# Redesigning a Helical Minibinder Against an Aspergillus Cyanovirin-N Domain Protein

The target is a cyanovirin-N domain-containing protein from Aspergillus.

Target sequence: MTNVANPWASTYKPSSRSLISQNVYREHPKKKYSKSIRMSLRGFHTSSDTIVLKDKHILSSRCKRPDGTWSFSEIDLNNCLGNNNGKFVWGGDSFADSASQVHLALEGGEGKPMLHAQLNDRHGSVQSASVNLGECIQNEAGGLEYMHC

Starting design, a 75-residue minibinder: DALLQALTRLLVELMRVADERQRKVPPASVAQIDRLVRGAIRKVQEFASGAKNSEESAREISSQLRAAIEQVRSL

A model of the two together, with the target as the first chain:
Amino acid sequence: MTNVANPWASTYKPSSRSLISQNVYREHPKKKYSKSIRMSLRGFHTSSDTIVLKDKHILSSRCKRPDGTWSFSEIDLNNCLGNNNGKFVWGGDSFADSASQVHLALEGGEGKPMLHAQLNDRHGSVQSASVNLGECIQNEAGGLEYMHC
Amino acid sequence: DALLQALTRLLVELMRVADERQRKVPPASVAQIDRLVRGAIRKVQEFASGAKNSEESAREISSQLRAAIEQVRSL
């Protein structure tokens, strides 16, 4: 029951949209990714369900489209997460190559999608590491996207 | 661990197939696809929670997931 090997989190987290603050997100990403930020103020998990981790590094989920229908989407975290001396780093790559005990859990009252792993550091020891995937992965119109945060 | 990973792969495949198929079928078939997906999610959740985590249970759930995939494809 309380095992870290449980990659399964709550299958339903429907929250939504109308929560988008006007001023904060209308033009802030400097027009690079404005629409996706407005749709996902607090990360992909607020408009997605069935959030699972496949094969250590593939995040898969059903993401809600603007029209209210569900869309299946996957993103390879090895293309946006790396291991910097035993700590997750956004913008890196290939974190799974030096990770063990990798699992995903929805944590806190908000259901934050926390990725946990044991990451090798530069001395050959392992460090317990975690990162909130909702920090930089958004639901862009039904698709999971890395926002280069 | 390995068993859950295999079930997760099958569930993800069902979700992918369901997403593709639901765009091409009448509303009544969309509802049936949704029921099949929800049932599959529940089965894998029960396995992940430890309530049914034997190799026999994994084979049974795998068979049911594969059947659901084929049923979705046939709609």

No laboratory measurements were used here: the structures and the effects on binding are all computational predictions.

## Trial 1: V12I

The first swap, made on the starting design as the reference, was V12I, and it was predicted to weaken binding greatly. V12 sits on the binder's helix 1, where it rested against the target's K54, S60 and F72. Isoleucine is just as greasy but one carbon larger. No trustworthy pose came out for the variant, so its new contacts are unknown. One likely reading is that this spot had little room for extra bulk. V12 stayed.

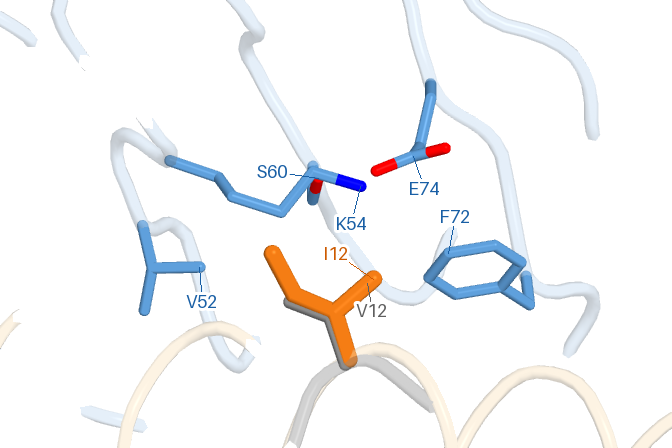
Close-up of V12I, with the variant laid onto the earlier design's pose: old side chain gray, new one orange, and target residues, including K54, S60 and F72, blue. These views use one predicted model apiece and draw its polar contacts as dashes; a bond that most other predictions lack is treated as absent in the text.

## Trial 2: D19E

D19E, also on helix 1, was expected to reduce affinity by a large margin. In the reference, D19 formed a salt bridge with the target's R65 and lay against S71 and F72. Glutamate keeps the negative charge but carries it on a longer side chain. Because the variant's pose could not be trusted, the fate of the salt bridge is unknown. The result hints that charge alone was not enough and that side-chain length mattered too. The reference kept D19.

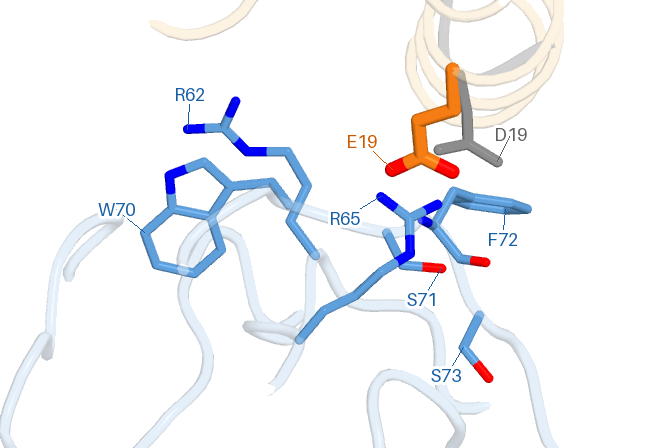
Close-up of D19E, with the variant laid onto the earlier design's pose, near target residues R65, S71 and F72.

## Trial 3: L4V

With L4V, the modelled interaction became plainly weaker, though the drop was smaller than in the two trials before. L4 lies near the start of helix 1 and covered the target's P7 and W8, a nonpolar pair that suits a greasy partner. Valine is also greasy, but smaller, so it probably covered less of that surface. The model gave no dependable pose to confirm this. L4 remained in place.

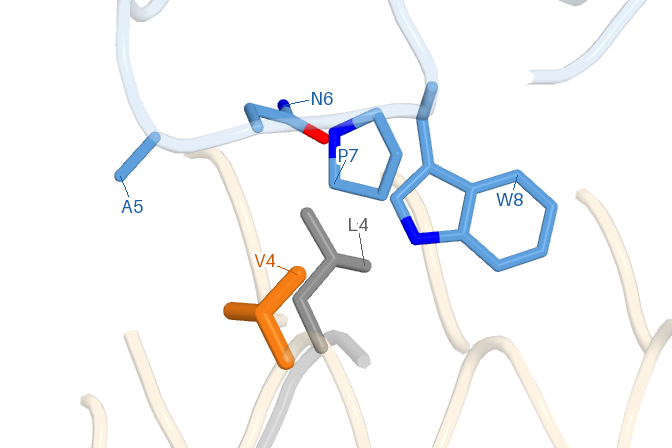
Close-up of L4V, near target residues P7 and W8.

## Trial 4: M15P

M15P was predicted to weaken binding greatly. M15, in the middle of helix 1, reached the target's T50 and F72 with a long, flexible, nonpolar side chain. Proline is shorter and more rigid, and it usually disrupts a helix when placed inside one. Damage to the helix that carries much of the interface is therefore a reasonable explanation, although the variant had no reliable pose in which to check it. The swap was dropped.

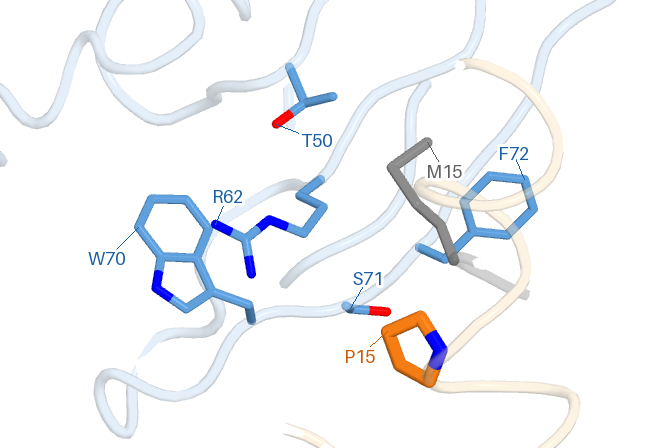
Close-up of M15P, with the variant laid onto the earlier design's pose, near target residues T50 and F72.

## Trial 5: Q45M

The swap Q45M moved the design to helix 2, and a large loss of affinity was expected. Q45 had only a marginal contact with the target's W8. Methionine is about as long as glutamine but nonpolar, and a greasy side chain beside a tryptophan might have seemed a fair match. The recorded contacts do not explain so large a drop, and the variant's own pose was too uncertain to help. Q45 was retained.

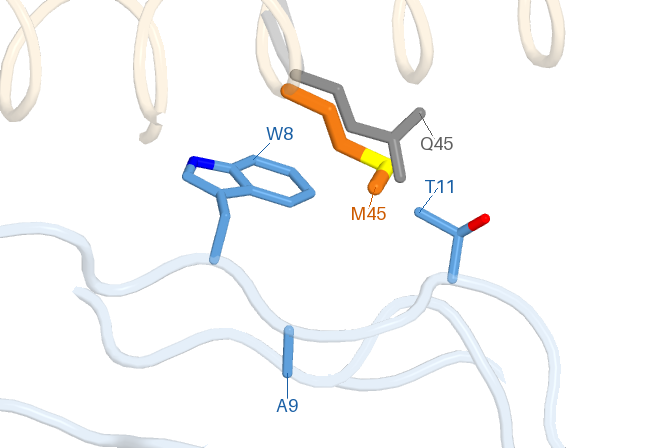
Close-up of Q45M, with the variant laid onto the earlier design's pose, near target residues W8, A9 and T11.

## Trial 6: D34E

D34E was predicted to cost a great deal of binding strength. D34, on helix 2, formed a salt bridge with the target's R62. Glutamate could in principle do the same, since it has the same charge, but it is one carbon longer. As at position 19, the extra length may have been the problem. That is only an inference, because no confident model of the new arrangement was available. The reference did not change.

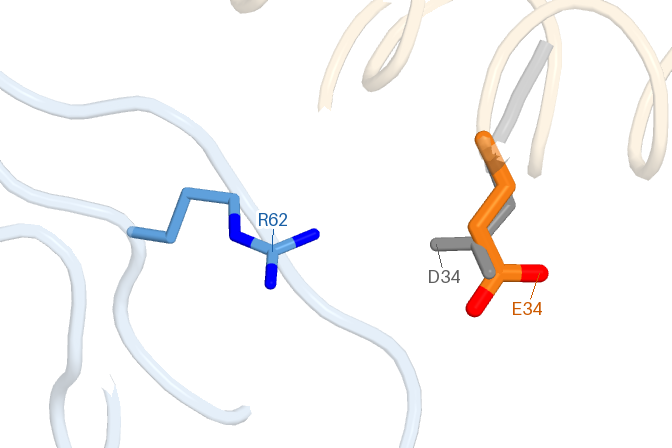
Close-up of D34E, with the variant laid onto the earlier design's pose, near target residue R62.

## Trial 7: Q45E

Q45E returned to the position tested in trial 5, and again the modelled interaction became far weaker. Glutamate has nearly the same size and shape as glutamine but adds a negative charge. The original residue made only that slight contact with the target's W8, so there was no strong interaction to lose. With no dependable pose for E45, the cause stays open: both a greasy and a charged replacement fared badly here. Q45 stayed.

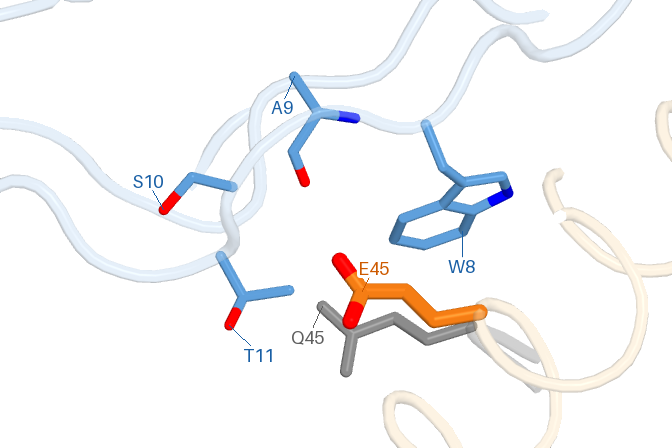
Close-up of Q45E, with the variant laid onto the earlier design's pose, near target residues W8, A9, S10 and T11.

## Trial 8: D19Y

D19Y was expected to reduce affinity sharply. The reference still had D19 paired with the target's R65 and resting on S71 and F72. Tyrosine is large and aromatic, which could suit F72, but it has no negative charge to offer R65. Losing that charge while adding bulk is a plausible reason for the result. The variant's pose was not reliable enough to show where the ring went. D19 was kept.

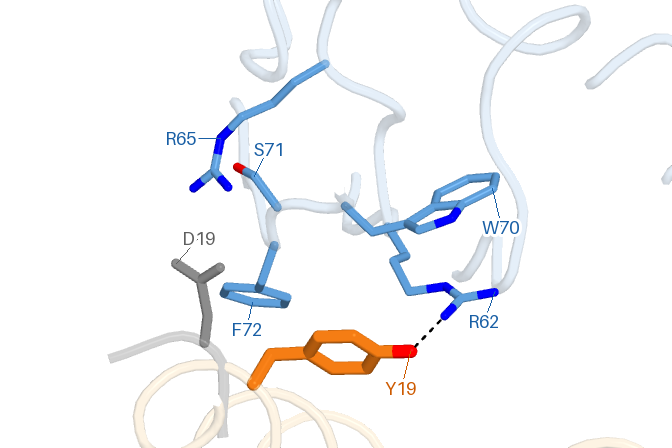
Close-up of D19Y, near target residues R62, R65, W70, S71 and F72.

## Trial 9: R23Q

R23Q was predicted to weaken binding, by a plain rather than a large amount. R23, on helix 1, sat close to the target's R65, and two positive charges near each other should repel. Neutral glutamine would remove that repulsion, so simple charge reasoning pointed the other way. Nothing in the contacts accounts for the loss, and the variant lacked a pose that could be trusted. The reference kept its arginine.

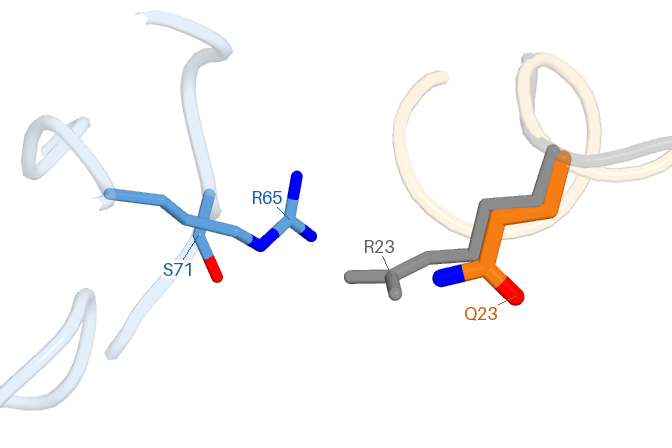
Close-up of R23Q, with the variant laid onto the earlier design's pose, near target residues R65 and S71.

## Trial 10: L11A

For L11A, the modelled interaction grew much weaker. L11 on helix 1 pressed against the target's W8, a good partner for a broad, greasy side chain. Alanine is still nonpolar but ends after a single carbon, so it probably left much of that contact empty. The model could not settle on a pose that would show whether anything else filled the space. L11 remained.

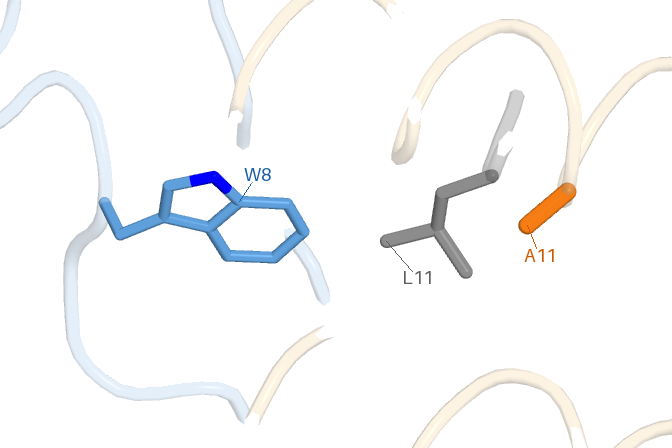
Close-up of L11A, with the variant laid onto the earlier design's pose, near target residue W8.

## Trial 11: V37L

V37L, on helix 2, was expected to reduce affinity greatly. V37 only grazed the target's R62. Leucine is larger and equally nonpolar, so it might have been expected to extend that contact. The prediction went the other way, and such a faint starting contact does not explain why. No reliable pose was produced for L37. The swap was not carried forward.

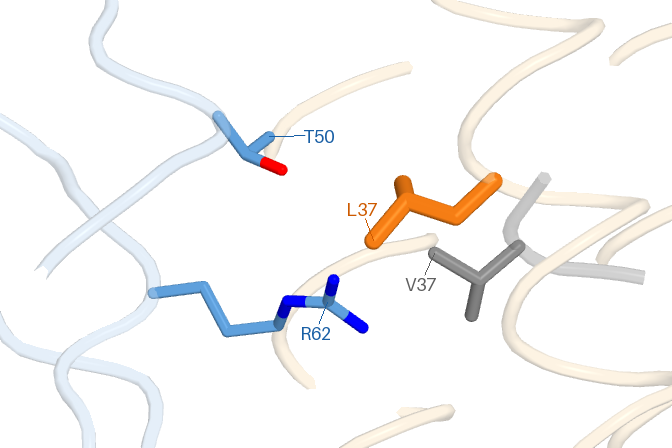
Close-up of V37L, near target residues T50 and R62.

## Trial 12: T8Q

T8Q was predicted to weaken binding, again by a plain amount. On helix 1, the binder's T8 had a hydrogen bond to the target's W8 and also touched V52. This variant did receive a usable pose: Q8 still lay against V52, but the hydrogen bond was gone. The binder also shifted, and V12 exchanged its contact with K54 for one with V52. Losing the hydrogen bond probably contributed, although the shift makes its share hard to judge. T8 was retained.

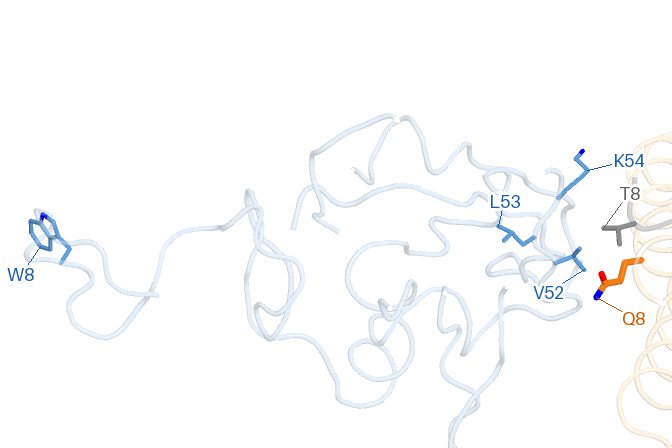
Close-up of T8Q, near target residues W8, V52, L53 and K54.

## Trial 13: M15V

M15V brought a large predicted loss of binding strength. The M15 side chain reached T50 and F72 on the target. Valine is nonpolar too, but shorter and bulkier close to the backbone, so it may not have reached both. Unlike the proline of trial 4, valine does not break a helix, which suggests that methionine's side chain mattered in its own right. The new contacts could not be modelled with confidence. M15 stayed.

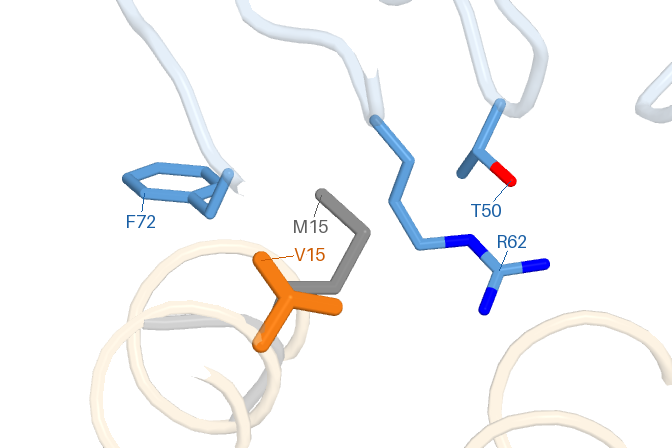
Close-up of M15V, with the variant laid onto the earlier design's pose, near target residues T50, R62 and F72.

## Trial 14: D34N

D34N was predicted to strengthen binding greatly, and it became part of the reference. D34 had a salt bridge with the target's R62; N34 replaced it with a hydrogen bond to the same arginine. Asparagine is almost the same size as aspartate but uncharged, so size may have mattered more here than charge. The pose shifted as well: V37 now rested on R62, and R38 gained a salt bridge with the target's D49. These new contacts may have more than repaid the lost charge pair.

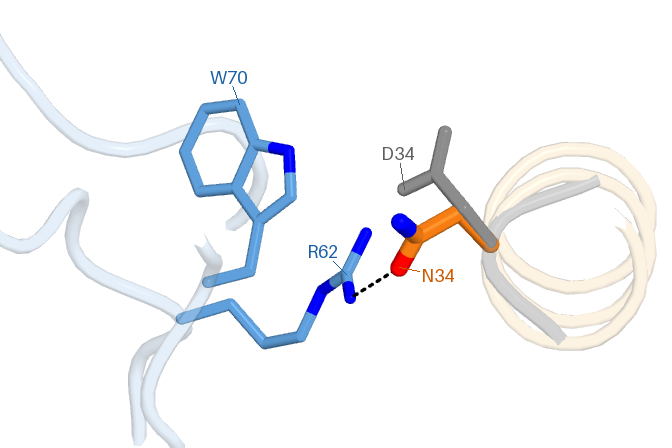
Close-up of D34N, with the old binder laid onto the new pose, near target residues R62 and W70.

## Trial 15: D19E

D19E was tried again, now on the reference carrying N34, and a large loss of affinity was still expected. In this reference, D19 had its salt bridge with R65, a hydrogen bond to the backbone of the target's F72, and contact with the F72 side chain. The longer glutamate may not have been able to satisfy all of these together. Its pose remained uncertain, so that is a guess. The reference was unchanged.

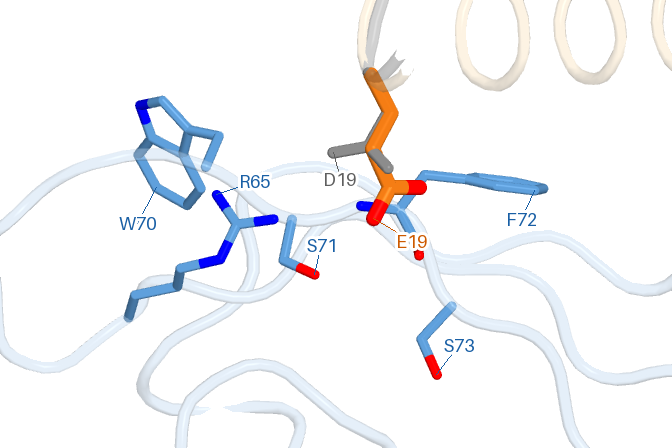
Close-up of D19E, with the variant laid onto the earlier design's pose, near target residues R65, S71 and F72.

## Trial 16: V12I

V12I was also repeated on the N34 reference, and the modelled interaction again became much weaker. V12 now touched the target's K54 and F72 but no longer S60. The extra carbon of isoleucine was no better received than before, which agrees with a tight fit at this point. Without a reliable pose for I12, a clash cannot be confirmed. V12 was kept.

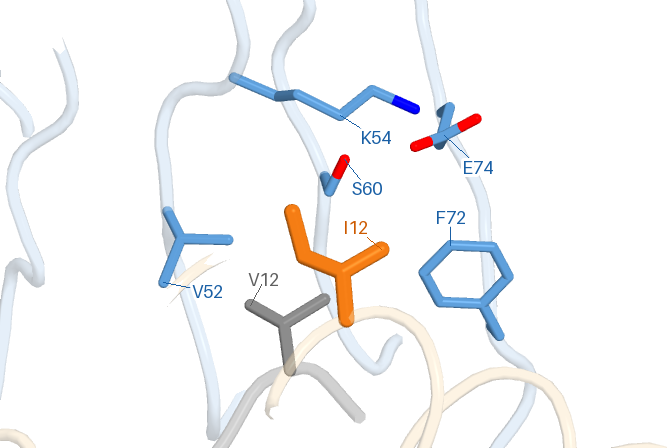
Close-up of V12I, near target residues V52, K54, S60 and F72.

## Trial 17: I41G

I41G was predicted to strengthen binding greatly, and it joined D34N in the reference. I41 on helix 2 had rested against the target's T50; G41, with no side chain, hardly met it. Glycine also tends to loosen helices, so the gain is not obvious. The binder shifted, however, with L11 moving onto T50 and M15 gaining S61. Removing the bulk of isoleucine may have let helix 1 settle closer to this region, though the contacts only suggest it.

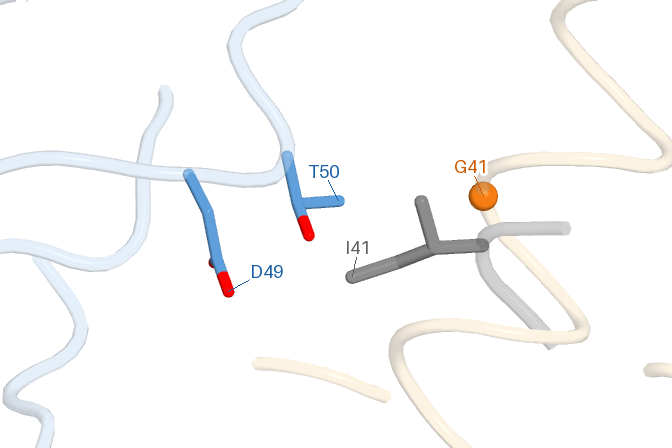
Close-up of I41G, near target residues D49 and T50.

## Trial 18: D19I

D19I, made on the reference with N34 and G41, was expected to reduce affinity greatly. D19 had its salt bridge with R65, its hydrogen bond to the backbone of F72, and contacts with S71 and F72. I19 lay against F72, S73 and E74 in a different pose, with both polar interactions lost. A greasy side chain cannot answer the positive charge of R65, which is a likely part of the reason. The swap was not kept.

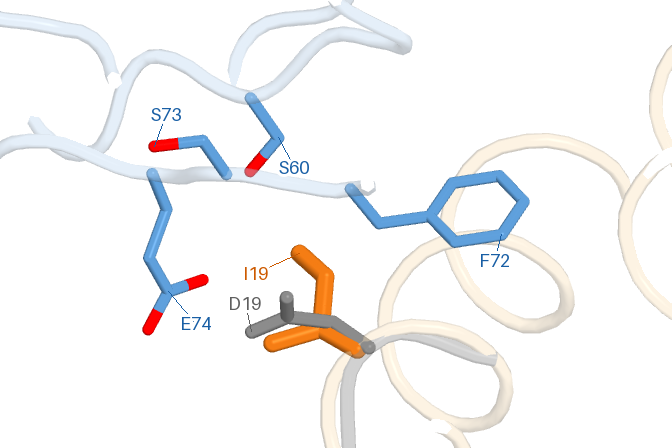
Close-up of D19I, with the old binder laid onto the new pose, near target residues S60, F72, S73 and E74.

## The best design

The best design overall was the one from trial 17. It differs from the start by D34N and I41G, and it is predicted to bind far more strongly.

Final design: DALLQALTRLLVELMRVADERQRKVPPASVAQINRLVRGAGRKVQEFASGAKNSEESAREISSQLRAAIEQVRSL

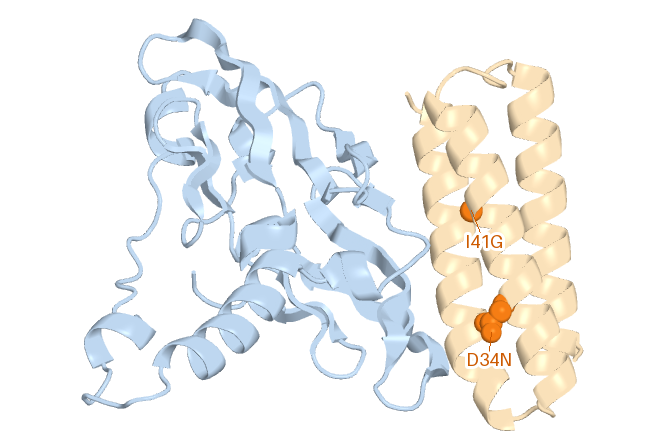
The whole final complex, with the target pale blue, the binder pale orange, and the side chains that differ from the start shown as orange spheres.

## What this target wants from a binder

The predictions favor a binder whose helix 1 carries most of the interface, with helix 2 supporting it around R62 and D49.

Position 19 has the clearest preference: a short, negatively charged aspartate, facing R65 and the backbone of F72. Glutamate, tyrosine and isoleucine were all expected to bind far less well, so neither charge nor greasy contact alone was enough.

Positions 12 and 15 call for nonpolar side chains of a particular size. Valine suited position 12, beside K54 and F72, while isoleucine did not. Methionine suited position 15, where it spans T50, S60, S61, R62 and F72 in the final model; valine and proline did not. At position 11, leucine was favored over alanine, and in the final model it meets T50 rather than W8. Threonine was preferred to glutamine at position 8.

On helix 2, position 34 favored a short, neutral, polar asparagine facing R62, over both aspartate and the longer glutamate. R38 then pairs with D49. Glycine was favored over isoleucine at position 41, but both gains came with shifts in pose, so the local contacts are not the whole story.

R9 with D55, R16 with E74, and Q22 with the backbone of W70 also look useful in the final model, but none of them was tested by a swap.

The predictions advise against lengthening the acidic side chain at position 19, adding bulk at position 12, or placing proline within helix 1. Swaps at positions 23, 37 and 45 were also unfavorable, for reasons the contacts do not show, so a faint contact is not proof that a position is free to change.